User: A methionine on one of the target's helices sits among the loops of a nanobody. The target is a winged helix-turn-helix transcriptional regulator from a Candidatus Saccharibacteria bacterium.

Target: MIKTNNVEILKALADETRLRLLSKIVDSKRPTLTCEIIDSCASFLELSQPTISHHINKLVLAGILNEHKQSKQKAYTLNFMLLESIGIDIAKLSNQ

Starting nanobody: QVQLQESGGGLVQPGGSLRLSCSASGSVGIINEMGWYRQALGKQRELVANIMGLTLIYYIDSVKGRFTISRDNAKNMVYLQMNSLKPEDTAVYFCNADIIRRDNRRIIDEYWGQGTQVTVSS

This is the structural model for those sequences.
Amino acid sequence: MIKTNNVEILKALADETRLRLLSKIVDSKRPTLTCEIIDSCASFLELSQPTISHHINKLVLAGILNEHKQSKQKAYTLNFMLLESIGIDIAKLSNQ
Amino acid sequence: QVQLQESGGGLVQPGGSLRLSCSASGSVGIINEMGWYRQALGKQRELVANIMGLTLIYYIDSVKGRFTISRDNAKNMVYLQMNSLKPEDTAVYFCNADIIRRDNRRIIDEYWGQGTQVTVSS
């Protein structure tokens, strides 16, 4: 069994761009972000798609996002229970 | 391997109340999110209310103050208390959940119930 330790989770959260991305998921009122939303987030954050994909990958590797397919698009679901299990209130943290 | 089952729908007069229940059964892992959607005849399915994690609750504006979502984590249940019902609340209500697998906590699967009819008419 591979466990993501708390330090790696905190390192993945310690970035302004990643926190703004997670805020977008929280504000969408659904736990899942699609590739279409990612493109909207790239435009909104004034970042390139490779840059946004890099940040998403860091969140996936830490277990904060679950990558899966939805139709022919990649989708990412925020793991609220992981964050709550280590005492993180993502709605407060991502809202600054 | 997980089944969501709604109950509590029915016919009620305007101003009345109903309580919907949704149970998760089978190989239920860790519930990441549970919520309620509704679909009126000829309309798209829309989110009504959900609980993300244990504490983050959302309602659409048209039901705020009238509907209350709650979750019993120990029983794998979610509830929707619907008060002050209006004819515009008439719809099939569907339970939805994202559930994290216990054997691999990086995997989250989505499940839907079959729906329960709520009809508000005088």

How should I read each step?

Advisor: None of these binders has been made or tested, so structures and outcomes alike are predictions. Each step is compared with the reference, the best design so far. Swaps are always in the binder, and numbering is sequential along each chain, not by an antibody scheme.

User: In CDR3, R106 hydrogen-bonds to the target's L61 backbone and N66, while I108 rests on target N66, T77 and N79. Does R106H with I108L sacrifice binding strength?

Advisor: Yes, predicted strength is sacrificed. H106 only grazes the target and L108 keeps just T77. Histidine may lack arginine's reach, but either swap could be responsible.

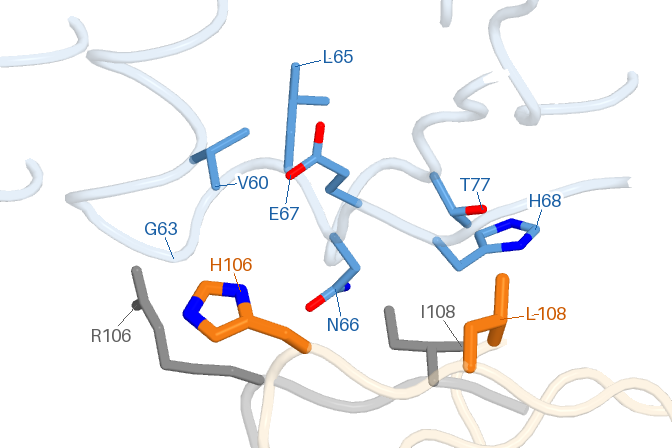
R106H and I108L near target V60, N66, E67 and T77, with old side chains gray, new ones orange and target residues blue. These views use one predicted model apiece and draw its polar contacts as dashes; a bond that most other predictions lack is treated as absent in the text.

User: G53 in CDR2 brushes target F80, M81 and E84. Does the binder attach better after G53S?

Advisor: No, it is predicted to attach far less well, with no reliable pose. Even serine may be too large here, or the loop may need glycine's backbone freedom.

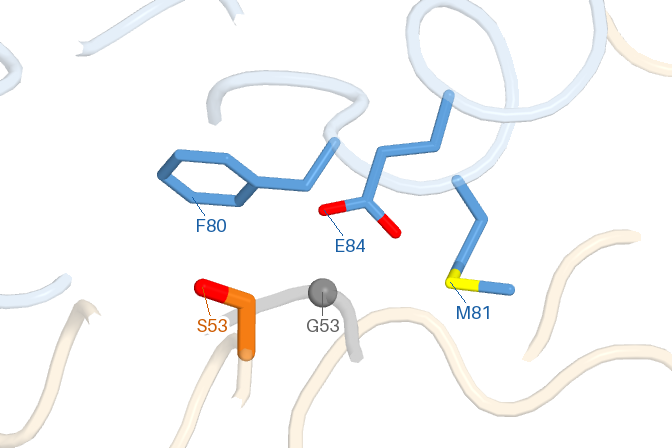
G53S beside target F80, M81 and E84.

User: Its neighbour L54 lies against target M81 and E84, bonding to E84 through its backbone. Is G53H with L54V tighter or looser?

Advisor: Far looser in prediction, and the placement is uncertain. Losing glycine could suffice, so valine's effect is unknown.

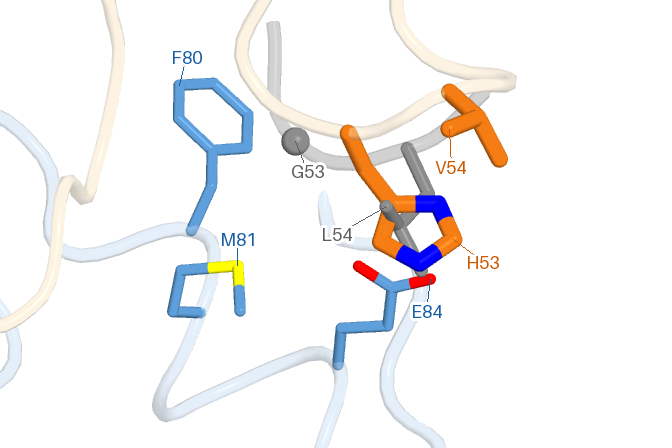
G53H and L54V with target F80, M81 and E84.

User: Y58 in CDR2 leans on target K29. How does Y58D affect the thermodynamic favourability of binding?

Advisor: Computed favourability drops sharply, and no dependable pose emerges. Aspartate complements lysine's charge, but the ring covering its hydrocarbon stem probably matters more.

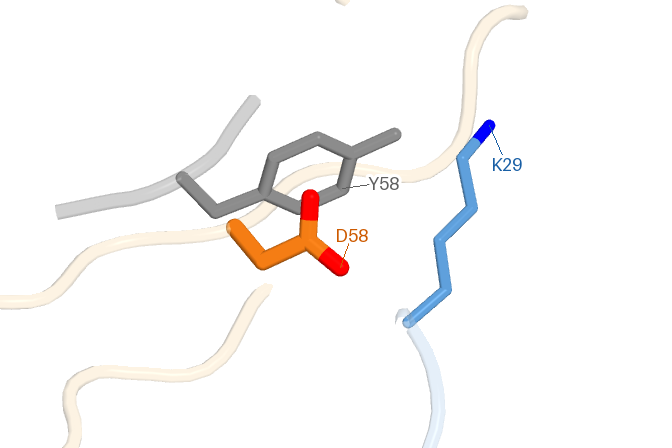
Y58D next to target K29.

User: L54 contacts target M81 and E84, and I107 in CDR3 skims target N66. Is L54D with I107T worse at binding?

Advisor: Yes, it is predicted to be much worse, without a trustworthy pose. Aspartate would bring like charge near E84, though threonine may contribute too.

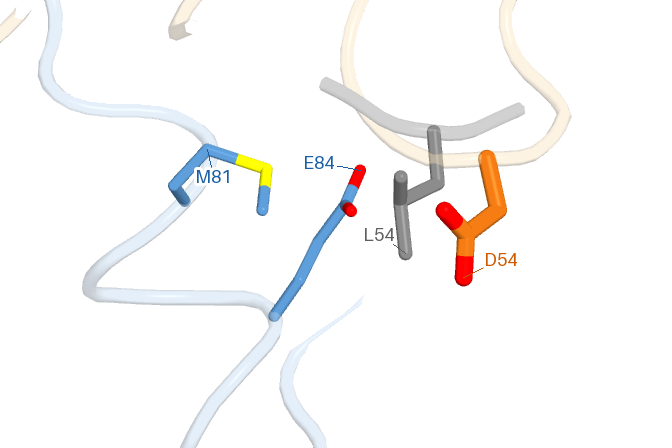
L54D, laid onto the earlier design's pose, near target M81 and E84.

User: The backbone of R105 in CDR3 hydrogen-bonds to target N79. Does R105P sacrifice strength?

Advisor: No, predicted strength improves, making this the reference. P105's backbone bonds to target N66, and binder R106 pairs backbones with target E67. Binder T55 gains a bond to E84 and I107 reaches K69, although some CDR2 packing is lost. Proline may stiffen CDR3 into a shape suited to the target's strand.

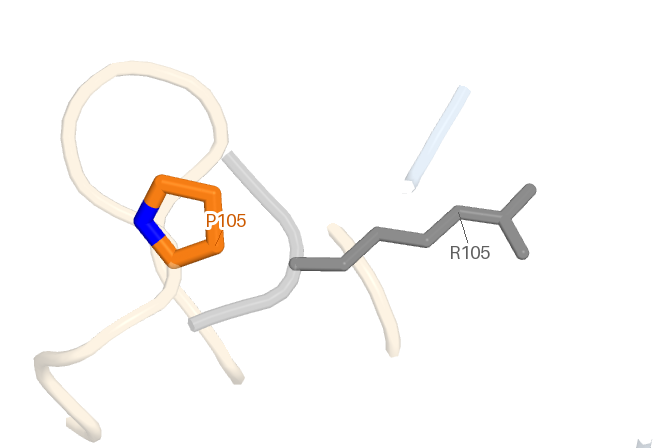
R105P, with no target residue close enough to draw.

User: N32 in CDR1 hydrogen-bonds to the target backbone at L78, F80 and M81. I107 now rests on target E67 and K69. Does N32P with I107L attach better?

Advisor: No, predicted attachment is far poorer, with no settled pose. Proline cannot replace asparagine's bonding amide, a plausible cause, though I107L is not tested alone.

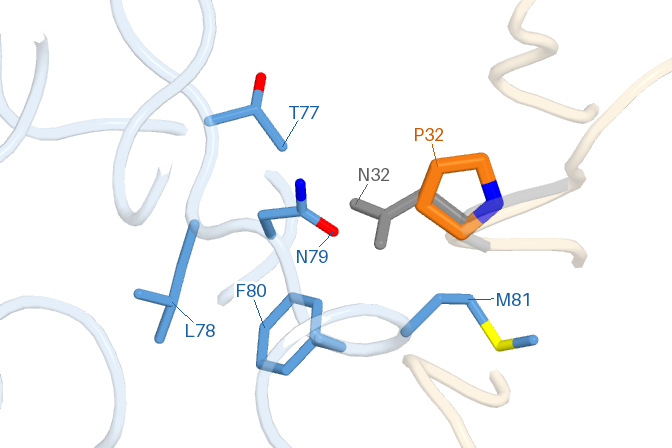
N32P, laid onto the earlier design's pose, beside target L78, N79, F80 and M81.

User: G53 still lightly touches target F80, M81 and E84. Is G53L tighter or looser?

Advisor: Much looser, the prediction says, and no clear pose forms. Leucine would suit those greasy neighbours chemically, so space or backbone shape is the likelier problem.

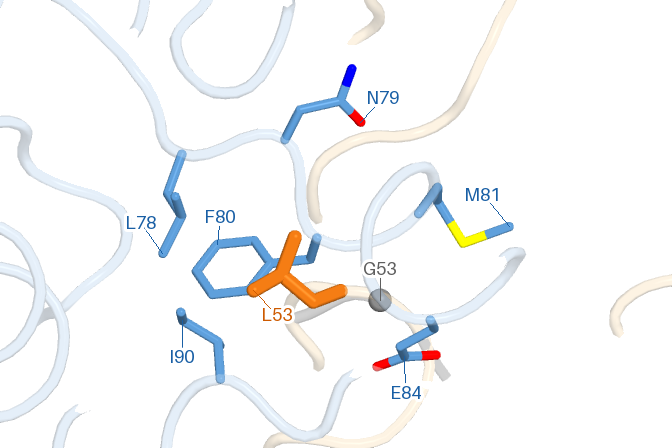
G53L, laid onto the earlier design's pose, among target F80, M81, E84 and I90.

User: N50 in CDR2 has no steady contact, while L54 meets target M81 and E84. How does N50Y with L54H affect favourability?

Advisor: It goes down in prediction. Yet Y50 lies against target R30 and hydrogen-bonds to it, and H54 keeps M81 while adding a bond to E84. The contacts don't explain the decline.

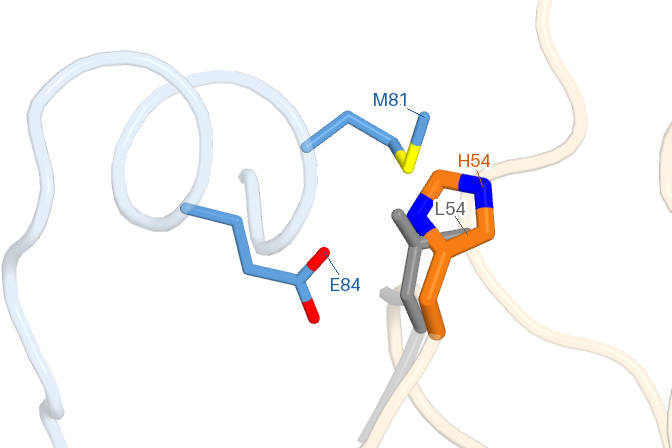
L54H with target M81 and E84.

User: G53 skims the target's helix, while I108 contacts target N66 and T77 and pairs backbones with E67. Is G53P with I108V worse?

Advisor: Yes, far worse as modelled, with the pose in doubt. Proline restricts the backbone where glycine frees it, so this says little about valine.

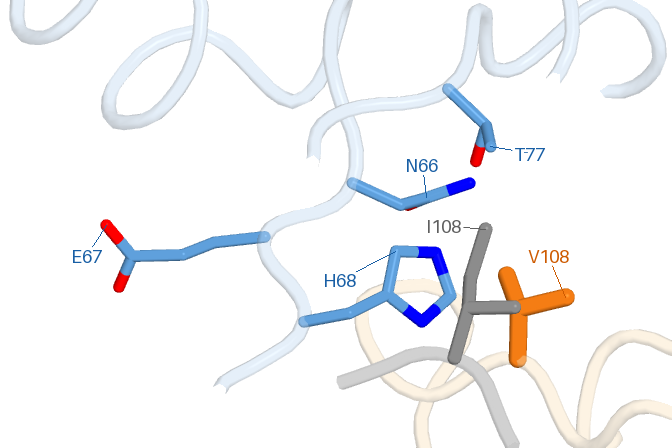
I108V beside target N66, E67, H68 and T77.

User: Does G53F, at that same light contact with target F80, M81 and E84, sacrifice strength?

Advisor: Yes, predicted strength falls steeply, and no credible pose remains. A ring probably cannot fit where serine already fails.

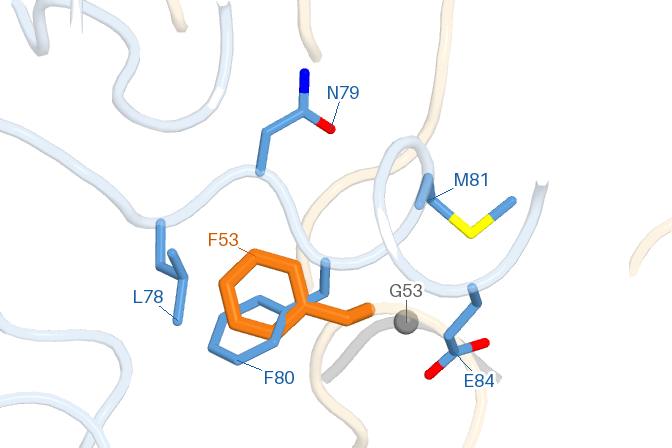
G53F, laid onto the earlier design's pose, near target F80, M81 and E84.

User: N32 bonds to the target backbone, and G53 grazes the same stretch. Does N32I with G53E attach better?

Advisor: No, it is expected to attach far less well and has no reliable placement. Isoleucine removes the amide, while glutamate adds bulk and charge near target E84. Either could be enough.

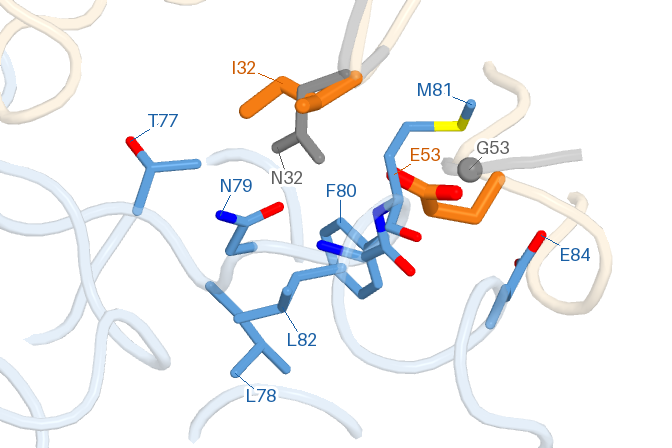
N32I and G53E, laid onto the earlier design's pose, around target L78, F80, M81 and E84.

User: I31 in CDR1 makes only glancing contact with target M81. Is I31T tighter or looser?

Advisor: Far looser by prediction, with an uncertain pose. So faint a contact doesn't explain that; isoleucine may support the loop carrying N32.

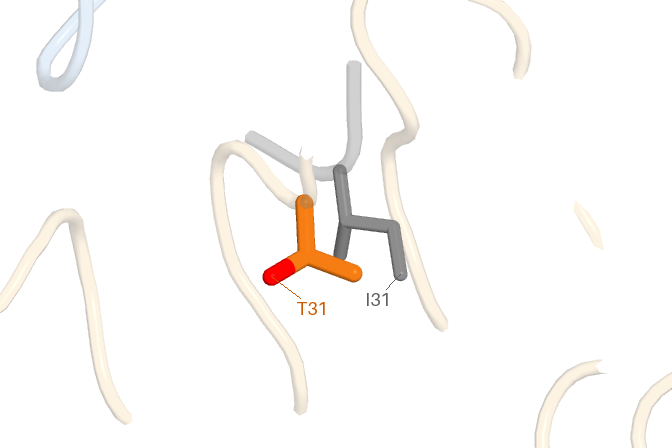
I31T, with no target residue close enough to draw.

User: L56 in CDR2 rests on target F80 and A91, and I108 lies along target N66, E67 and T77. How does L56R with I108V affect favourability?

Advisor: Computed favourability goes up, and both swaps join the reference. R56 hydrogen-bonds to the target backbone at V26 and S28. V108 contacts N66 and H68 and pairs backbones with E67 and K69. Binder N96 and D98 also engage target R30. Arginine's reach or the extended pairing may help, but this step cannot separate them.

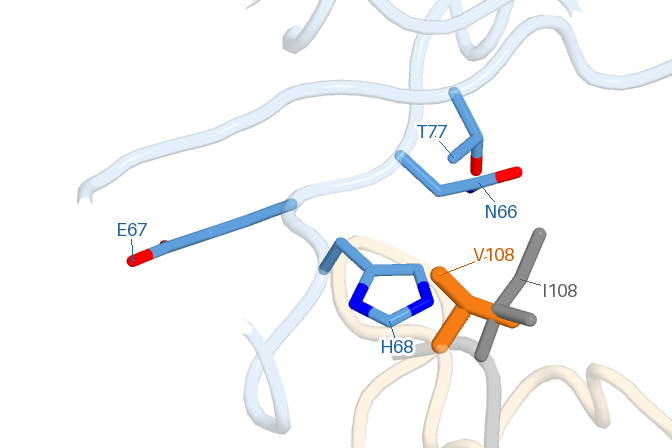
I108V alongside target N66, E67, H68 and T77.

User: Given those R56 bonds to target V26 and S28, is R56G worse?

Advisor: Yes, predicted binding is worse. G56 merely brushes target E84, and binder N50 loses a bond to the target's K29 backbone. Arginine seems to secure this loop of the target.

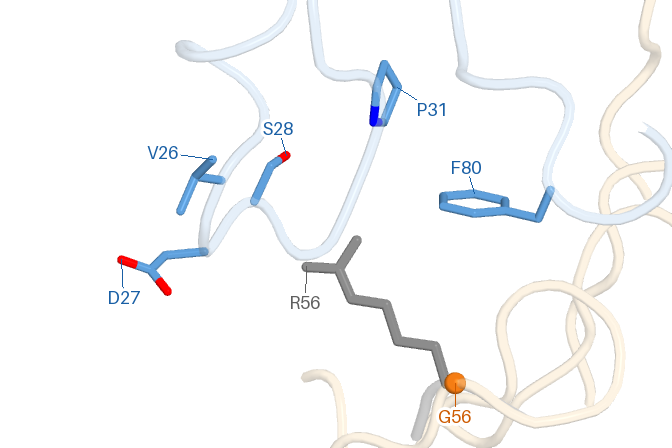
R56G near target V26, D27, S28 and F80.

User: M52 in CDR2 sits against target P31 and F80. Does M52Q sacrifice strength?

Advisor: No, predicted strength is roughly preserved, and the reference stays. Q52 keeps F80 and bonds to the target's S28 backbone, but binder N50, R56 and N96 each lose a hydrogen bond. Gains and losses may cancel.

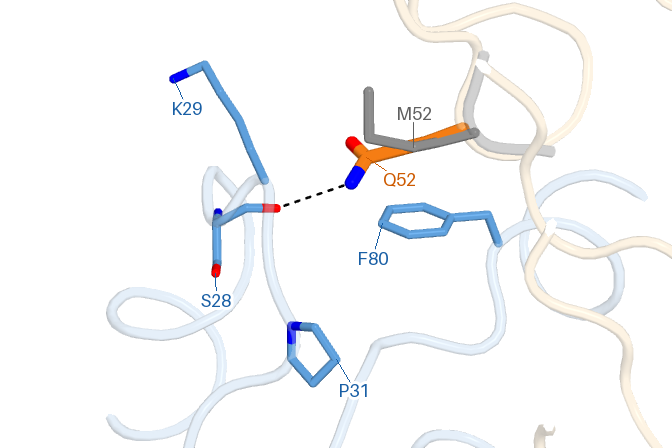
M52Q among target S28, K29, P31 and F80.

User: D98 in CDR3 forms a salt bridge with target R30 and hydrogen-bonds to target H68. Does D98L attach better?

Advisor: Yes, it is predicted to attach better and becomes the reference. L98 lies against R30, while binder E110 takes up bonding to H68. Covering arginine's hydrocarbon stem may be worth more than a salt bridge that requires stripping water from aspartate.

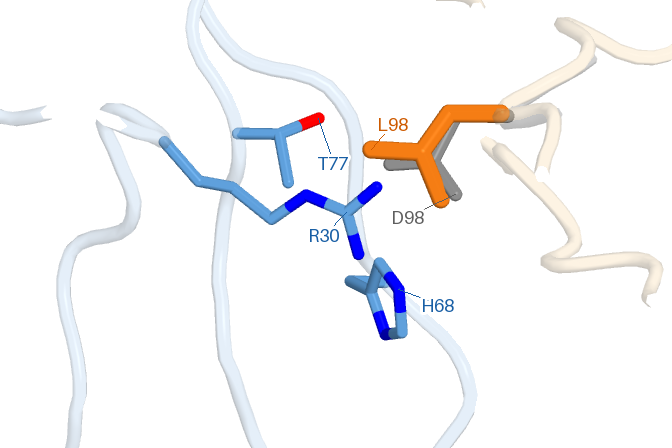
D98L with target R30, H68 and T77.

User: V108 contacts target N66, H68 and T77 and pairs backbones with E67 and K69. Is V108I tighter or looser?

Advisor: Neither; predicted affinity about matches the reference, which keeps valine. I108 retains the packing, though the K69 pairing and binder E110's bond to H68 disappear. This suggests L56R supplied most of the earlier joint gain.

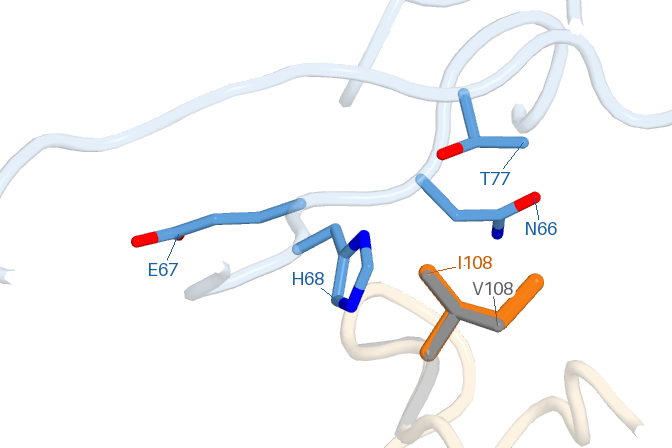
V108I against target N66, E67, H68 and T77.

User: Which design is best overall?

Advisor: The one carrying L56R, D98L, R105P and I108V. It has a confidently modelled interface and is predicted to bind far better than the start.

Final nanobody: QVQLQESGGGLVQPGGSLRLSCSASGSVGIINEMGWYRQALGKQRELVANIMGLTRIYYIDSVKGRFTISRDNAKNMVYLQMNSLKPEDTAVYFCNALIIRRDNPRIVDEYWGQGTQVTVSS

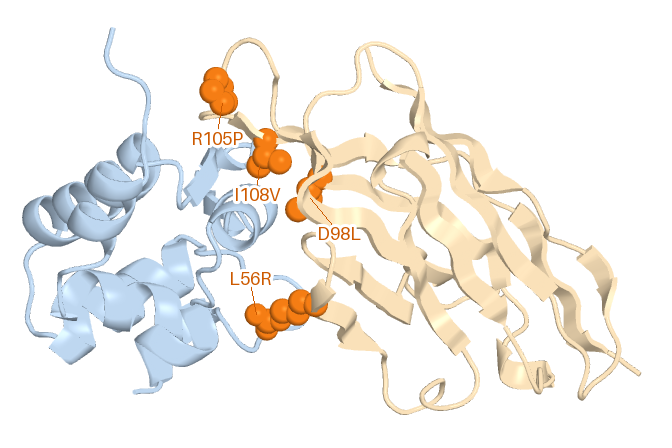
The whole final complex, with the target pale blue, the binder pale orange and side chains that differ from the start as orange spheres.

User: What does this target want from a binder?

Advisor: Around target F80 and M81, the predictions favor asparagine at binder position 32 to bond the backbone, glycine at 53, and hydrophobic I30 and L54 against the methionine. Binder I31 also seems needed, perhaps for loop shape.

At the target loop from V26 to P31, they favor a long hydrogen-bond donor at 56, tyrosine at 58 against K29, and leucine at 98 against R30. Binder Y37, N96 and E110 supply R30's polar partners, and position 52 accepts methionine or glutamine.

Along the target strand at N66, they favor backbone pairing by CDR3, with proline at 105, arginine retained at 106, and valine or isoleucine at 108.

They argue against replacing G53, trading Y58 or L98 for aspartate, putting threonine at 31 or stripping the side chain from 56. Less certainly, since those swaps come in pairs, they discourage removing N32's amide or placing an acid at 54 near target E84.